# Nanobody variants against a HEPN domain protein

A phenylalanine, one residue from the end of the target chain, lay against the framework of a 121-residue nanobody. It belonged to a tail that, with neighbouring helices, formed a largely hydrophobic site on the Cthe_2314 family HEPN domain-containing protein of Bacillus thuringiensis. All structures and binding effects here came from computed models, not measurements.

Target sequence: MYESEHWTNKIYFEYHIDAFFQKAFTALDIFGHLLFKYYDLIPVKKNGRVQDITFKNAFWNLKYQRKDINLHTKFGKIKFSNNYKRVSKIRNAIIHSQPPYMVHNQFETKKGITAAKIKYTPSKKLVEGMHDLSICIQGIVEIFCTHITKKMEVIMSNSQILFK

Starting nanobody: EVQLLESGGGLVQPGGSLRLSCAASGFTFLLYFMSWVRQAPGKGPEWVSGIFWFGGKIYYADSVKGRFTISRDNSKNTLYLQMNSLRAEDTAVYYCAKFGLTPRGLYLDYRGQGTLVTVSS

This is the structural model for those sequences.
Amino acid sequence: MYESEHWTNKIYFEYHIDAFFQKAFTALDIFGHLLFKYYDLIPVKKNGRVQDITFKNAFWNLKYQRKDINLHTKFGKIKFSNNYKRVSKIRNAIIHSQPPYMVHNQFETKKGITAAKIKYTPSKKLVEGMHDLSICIQGIVEIFCTHITKKMEVIMSNSQILFK
Amino acid sequence: EVQLLESGGGLVQPGGSLRLSCAASGFTFLLYFMSWVRQAPGKGPEWVSGIFWFGGKIYYADSVKGRFTISRDNSKNTLYLQMNSLRAEDTAVYYCAKFGLTPRGLYLDYRGQGTLVTVSS
């Protein structure tokens, strides 16, 4: 019973970690779609492939296409932070089927059954990573919200509301 | 596919109140400037009110300030317009609208089918 409940709790925890990181970065990439639309960013074609519409690509296109270098710099303070780099490594590990809660080079045998003993990143550190990712996304969104607030004062003053 | 479904319109006497609702789907409601636009018979569209995804950033046309209150529930993907102290000139079809925002302005991206509000004695 305790071993079965332990494995059930591990599977449940791993599922929720995967789901959180996938949903959080999906939300960030949906925000990237907003930036592409807002700035009329053009997806770059390289080596015969058109780049995906993501926050990462919106971030660079703001600079390369000279649409808003100041906003690129402000986003960069978060995107190049140690916290963002760490949570991005966790996401990348999950995508490449090497989740941080699994270490493939350890095995343990219990009651005649050989199973990979997952060397866990401590659950507190993974929860801290989830919290840090949330703060990074909040910061990125708040930077844009501040920008929009200033622009809305101009838009409303100049009657720049267009109907089709 | 973007869908905006308005409800709550009807006939009301001057000085009365109505509450409009808009159920949204097919896009990430949280990330967009959502608005109410109205169109009186034989007239062009008039932007009424808009609300950003971050709270406290609410805008009203001068013609409705103090009488109308816009709100949103991002957990239900629903936009609301509370209309108080209604006047005959508020008679219009009211549209829930998703606005595109650019550095140069706001433009109507998509609107629903509308809900009729008639203010008459």

Each variant was made from the template, the best design at that point, and all mutations were in the binder. Numbering ran sequentially along each chain, without an antibody scheme.

## 1. Pro103 to Trp

The Pro103 to Trp variant was a keeper, predicted to bind better, and became the template. In CDR3, proline had rested against target Tyr38 and Tyr39. Tryptophan kept that packing and hydrogen-bonded to target Asp40, while its backbone bonded to target Tyr38 and Lys151. Its ring and backbone NH groups, which proline lacks, probably helped.

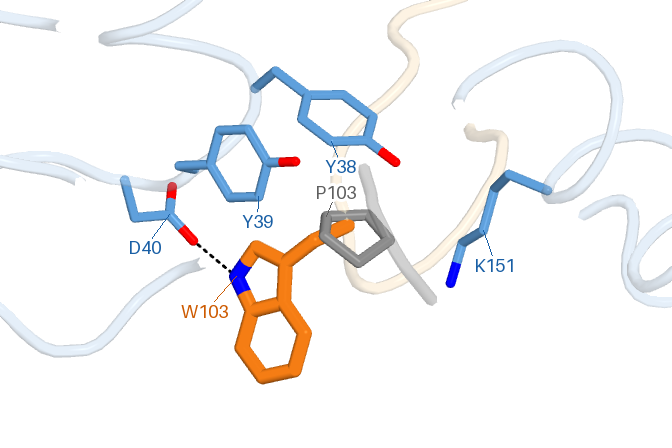
Pro103 to Trp, with the old side chain gray, the new one orange, and target Tyr38, Tyr39, Asp40 and Lys151 blue. Only one of the repeated predictions is pictured each time, with dashes for its possible hydrogen bonds; the text follows the consensus of the predictions, so the two can differ.

## 2. Phe54 to Met, Leu106 to Phe

After Phe54 to Met and Leu106 to Phe, the interface was predicted to be far less stable. Binder Phe54 had touched target Val141 and Cys145, and binder Leu106 had sat against target Ile155 and Ile161. The variant could not be placed reliably, so neither mutation could be singled out.

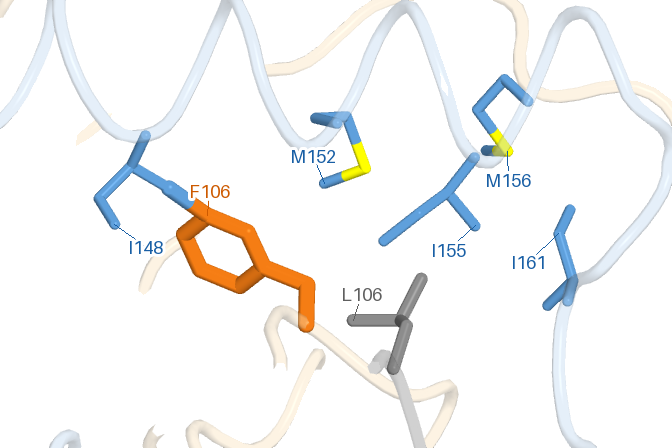
Leu106 to Phe among target Ile148, Met152, Ile155, Met156 and Ile161.

## 3. Trp53 to Ile

For Trp53 to Ile, computed binding showed a loss relative to the template. This CDR2 position still touched target Leu34, but binder Phe54 lost target Cys145 and binder Leu106 lost target Ile155. The broad indole may have helped seat the surrounding loops.

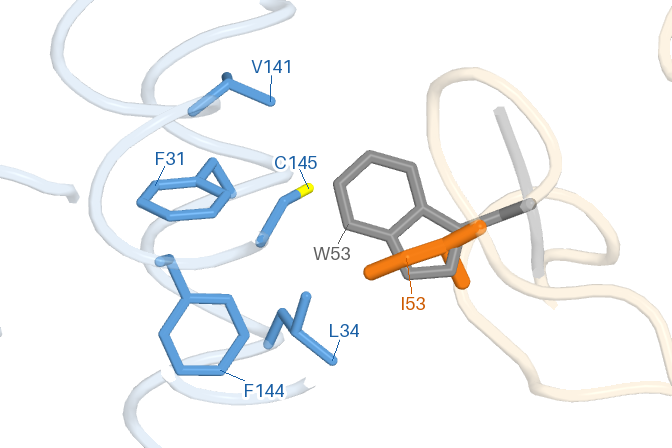
Trp53 to Ile with target Phe31, Leu34, Val141, Phe144 and Cys145.

## 4. Tyr107 to Met

Tyr107 to Met amounted to a downgrade in predicted binding. Either side chain lay against target Leu162, and the neighbouring binder Leu106 even gained a backbone hydrogen bond to target Gln160. The contacts did not explain the loss.

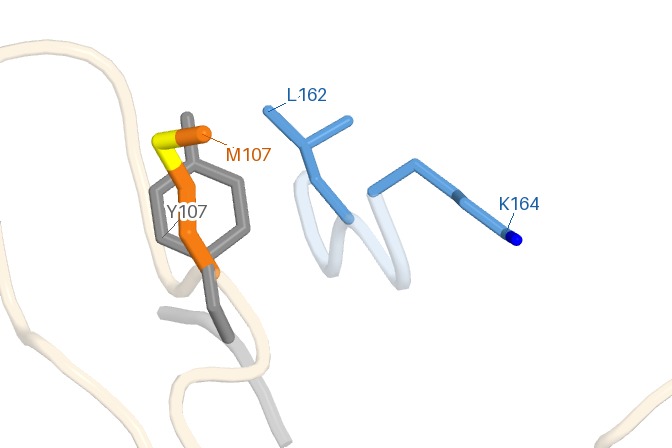
Tyr107 to Met beside target Leu162 and Lys164.

## 5. Phe54 to Leu, Trp103 to Pro

The variant with Phe54 to Leu and Trp103 to Pro was dropped, with far worse predicted binding. No dependable bound arrangement emerged. Restoring proline removed the hydrogen-bond donors gained in variant 1, a likely cost, but the share due to the smaller residue at binder position 54 was unknown.

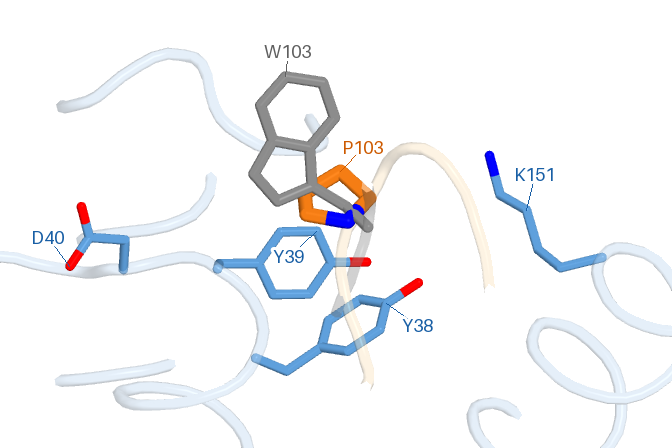
Trp103 to Pro with target Tyr38, Tyr39, Asp40 and Lys151.

## 6. Phe99 to His

The modelled interface after Phe99 to His was plausibly far less stable. This CDR3 phenylalanine had covered Ile161 in the target's tail. A smaller, polar ring probably suited that hydrophobic partner poorly, although the variant's placement was too uncertain to show new contacts.

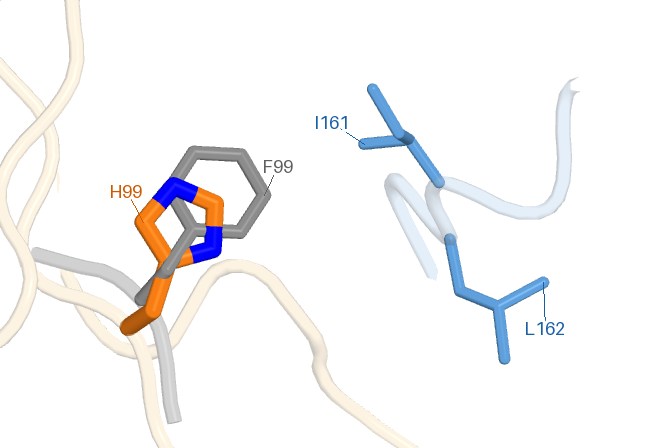
Phe99 to His, laid onto the earlier design's pose, with target Ile161 and Leu162.

## 7. Lys57 to Tyr, Gly105 to Asp

With Lys57 to Tyr and Gly105 to Asp, predicted binding fell below the template's. The lysine had only grazed target Thr149, whereas tyrosine packed against it and target Met152. The aspartate found no steady partner. Binder Phe99 and Leu106 lost target Ile161, and the latter also lost its backbone bond to target Leu162. A charge near hydrophobic target Ile155 may have unsettled CDR3, but the mutations were not separated.

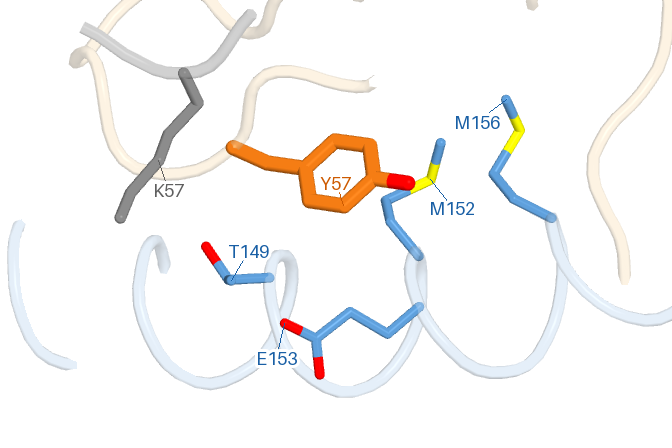
Lys57 to Tyr with target Thr149, Met152, Glu153 and Met156.

## 8. Phe29 to Asp, Phe54 to Tyr

Phe29 to Asp with Phe54 to Tyr was an upgrade to predicted binding, and both entered the template. In CDR1, a phenylalanine with no lasting contact gave way to a salt bridge with target Lys37. Binder Tyr54 kept target Cys145 but lost Val141. Binder Leu30 also gained target Leu34, and binder Leu31 gained target Tyr38 and Phe144. The charge pair may have drawn CDR1 in, though neither mutation was tested alone.

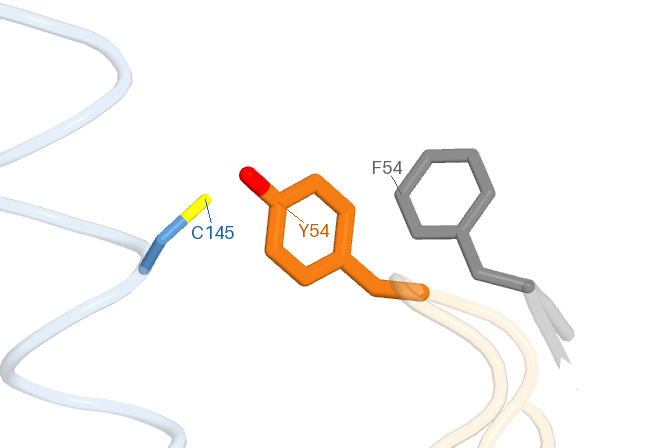
Phe54 to Tyr beside target Cys145, with the old binder laid onto the new pose.

## 9. Leu106 to Phe

The Leu106 to Phe variant was discarded, as it was expected to bind far worse. Leucine had fitted against target Met152 and Ile155 while its backbone paired with target Leu162. Phenylalanine gave no trustworthy complex, suggesting that a rigid ring did not fit. This mutation might also have sufficed to sink variant 2.

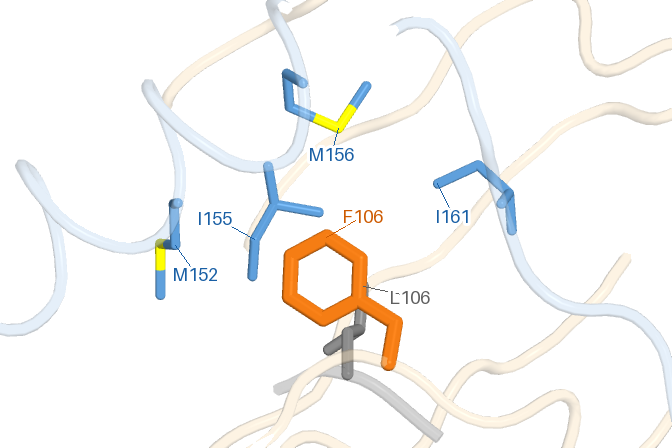
Leu106 to Phe among target Met152, Ile155, Met156 and Ile161.

## 10. Leu31 to Ile

After Leu31 to Ile, the modelled interface was about as stable as before, and the template kept leucine. The isomer retained target Leu34 and Phe144 but lost Tyr38. This hydrophobic patch apparently accepted either branching pattern from CDR1.

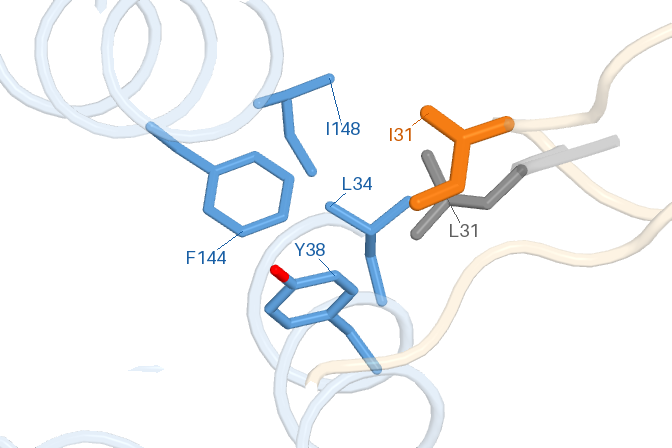
Leu31 to Ile with target Leu34, Tyr38, Phe144 and Ile148.

## 11. Trp103 to Pro, Gly105 to Thr

Binding was computed for Trp103 to Pro with Gly105 to Thr, and the result was a loss. Proline still touched target Tyr38 and Tyr39, but gave up tryptophan's hydrogen bonds and its contact with target Arg66. Binder Leu101 also lost target Ile148. New contacts along the tail, including the threonine against target Leu162, apparently did not compensate.

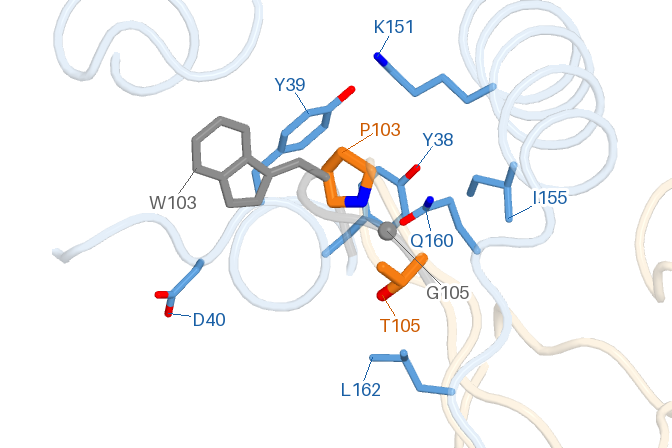
Trp103 to Pro and Gly105 to Thr with target Tyr38, Tyr39, Asp40, Lys151, Ile155 and Leu162.

## 12. Tyr54 to Arg

Tyr54 to Arg was a large downgrade to predicted binding. Tyrosine had leaned on target Cys145, while arginine made no lasting contact. Binder Phe33 and Tyr59 lost target Met152, and binder Phe52 lost target Ile148. A flexible, charged side chain here may have loosened packing along that helix.

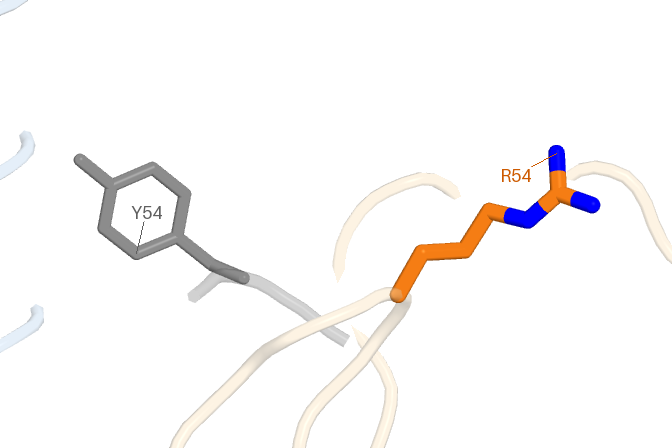
Tyr54 to Arg, with the old binder laid onto the new pose and no target residue near enough to draw.

## 13. Tyr32 to Asp

The Tyr32 to Asp variant was predicted to bind better and was kept as the template. Neither residue at this CDR1 position held a steady target contact. Binder Leu31 gained target Ile148, while binder Leu106 lost target Met152. The benefit may have been indirect, and the contacts left it unexplained.

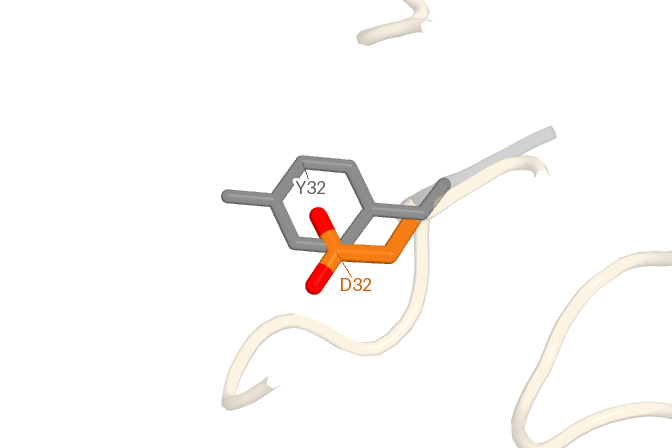
Tyr32 to Asp, with no target residue close enough to show.

## 14. Phe99 to Trp

The predicted interface after Phe99 to Trp was roughly as stable as before, so phenylalanine stayed. Tryptophan held target Ile161 but not Phe163. Binder Leu106 lost target Ile161, and binder Leu108 lost its backbone bond to target Leu162. Set beside the histidine result, this suggested that a large hydrophobic ring mattered more than its exact shape.

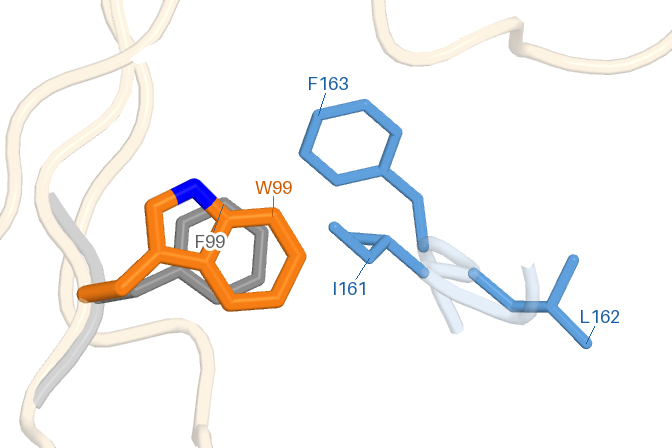
Phe99 to Trp with target Ile161, Leu162 and Phe163.

## 15. Trp103 to Phe

For Trp103 to Phe, computed binding was about level with the template, which kept tryptophan. Phenylalanine preserved the packing against target Tyr38, Tyr39 and Arg66 and the backbone bonds to target Tyr38 and Lys151. The bond to target Asp40 vanished and seemed dispensable, pointing to aromatic packing and backbone bonding as the advantage over proline.

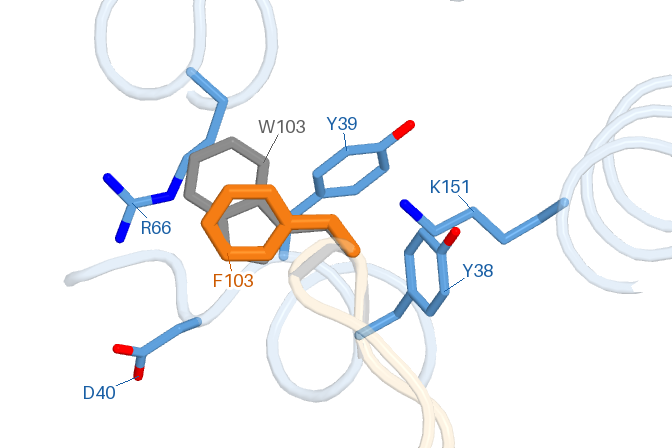
Trp103 to Phe with target Tyr38, Tyr39, Asp40, Arg66 and Lys151.

## 16. Gly105 to Thr

Gly105 to Thr was essentially neutral for predicted binding and was not adopted. Glycine had brushed target Lys151 and Ile155. Threonine reached target Leu162, while binder Trp103 lost its bond to target Asp40. Although the template had changed since variant 11, this implicated proline in that loss.

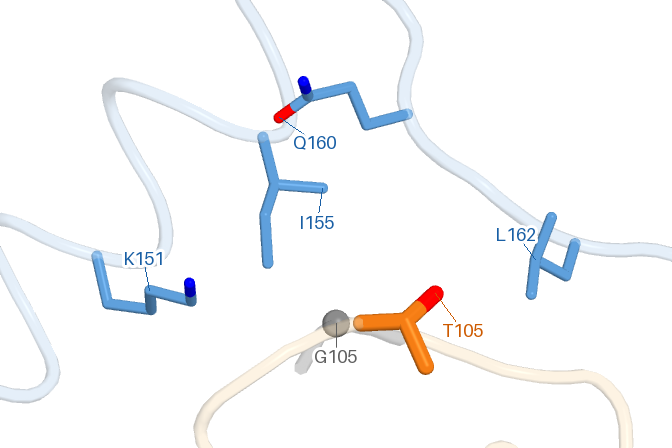
Gly105 to Thr with target Lys151, Ile155, Gln160 and Leu162.

## 17. Tyr59 to His, Leu101 to Asn

The variant with Tyr59 to His and Leu101 to Asn was dropped for far weaker predicted binding. Binder Tyr59 had covered target Met152 and Met156, and binder Leu101 had nestled among target Tyr38, Ile148 and Met152. No reliable placement was found. Smaller polar residues probably matched this hydrophobic surface badly, though their separate costs were unknown.

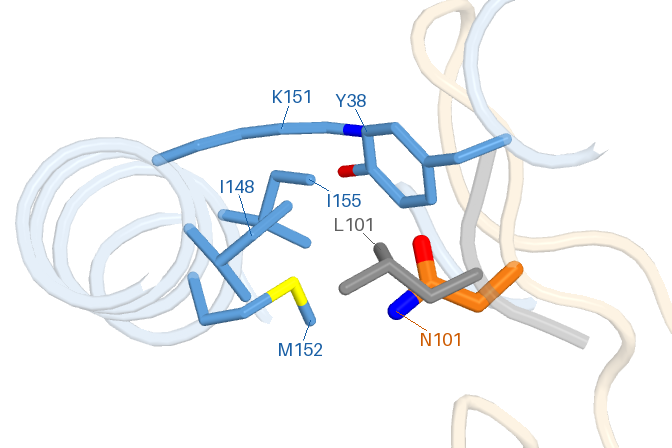
Leu101 to Asn with target Tyr38, Ile148, Lys151, Met152 and Ile155.

## 18. Leu108 to Asn

After Leu108 to Asn, the computed interface was plausibly as stable as before, and the template stood. Asparagine kept the backbone bond to target Leu162 and the contact with target Phe163, which binder Tyr95 and Ala97 now also touched. Binder Leu106 traded target Ile161 for Met152. The backbone at position 108 may have mattered more than its side chain.

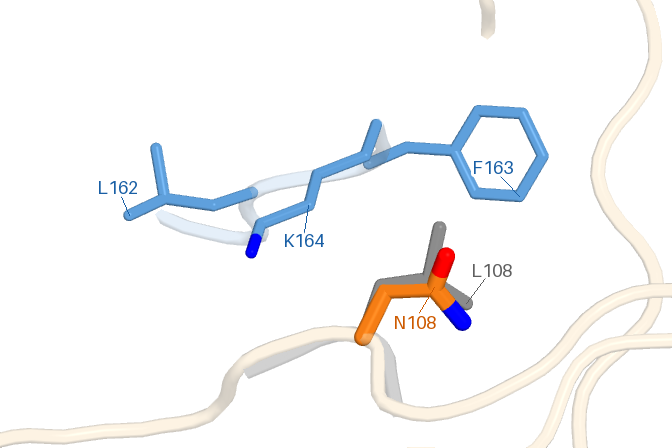
Leu108 to Asn with target Leu162, Phe163 and Lys164.

## The final design and what the target favored

The best design was variant 13, carrying Phe29 to Asp, Tyr32 to Asp, Phe54 to Tyr and Pro103 to Trp. It was predicted to bind far better than the start, with moderate confidence in its modelled interface.

Final sequence: EVQLLESGGGLVQPGGSLRLSCAASGFTDLLDFMSWVRQAPGKGPEWVSGIFWYGGKIYYADSVKGRFTISRDNSKNTLYLQMNSLRAEDTAVYYCAKFGLTWRGLYLDYRGQGTLVTVSS

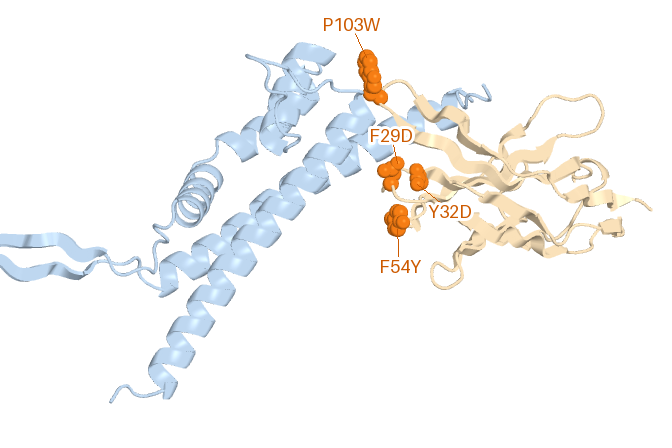
The final complex, with the target pale blue, the binder pale orange and side chains changed from the start as orange spheres.

The predictions favored hydrophobic cover for target Ile148, Met152 and Met156, supplied by binder Phe33, Trp47, Phe52, Tyr59 and Leu101. At the target's tail, they favored Phe or Trp at binder position 99, leucine at 106, and CDR3 backbone pairing with target Leu162, while framework Val37 and Pro45 met target Phe163.

Near target Tyr38, they preferred an aromatic residue at binder position 103 and accepted Leu or Ile at 31. Binder Asp29, facing target Lys37, was favored in combination with binder Tyr54, and aspartate at binder position 32 helped without a steady contact.

The binder changes to avoid, by these predictions, were Ile at 53, Arg at 54, His at 99, Pro at 103, Phe at 106 and Met at 107, along with the pairs Tyr57 with Asp105 and His59 with Asn101.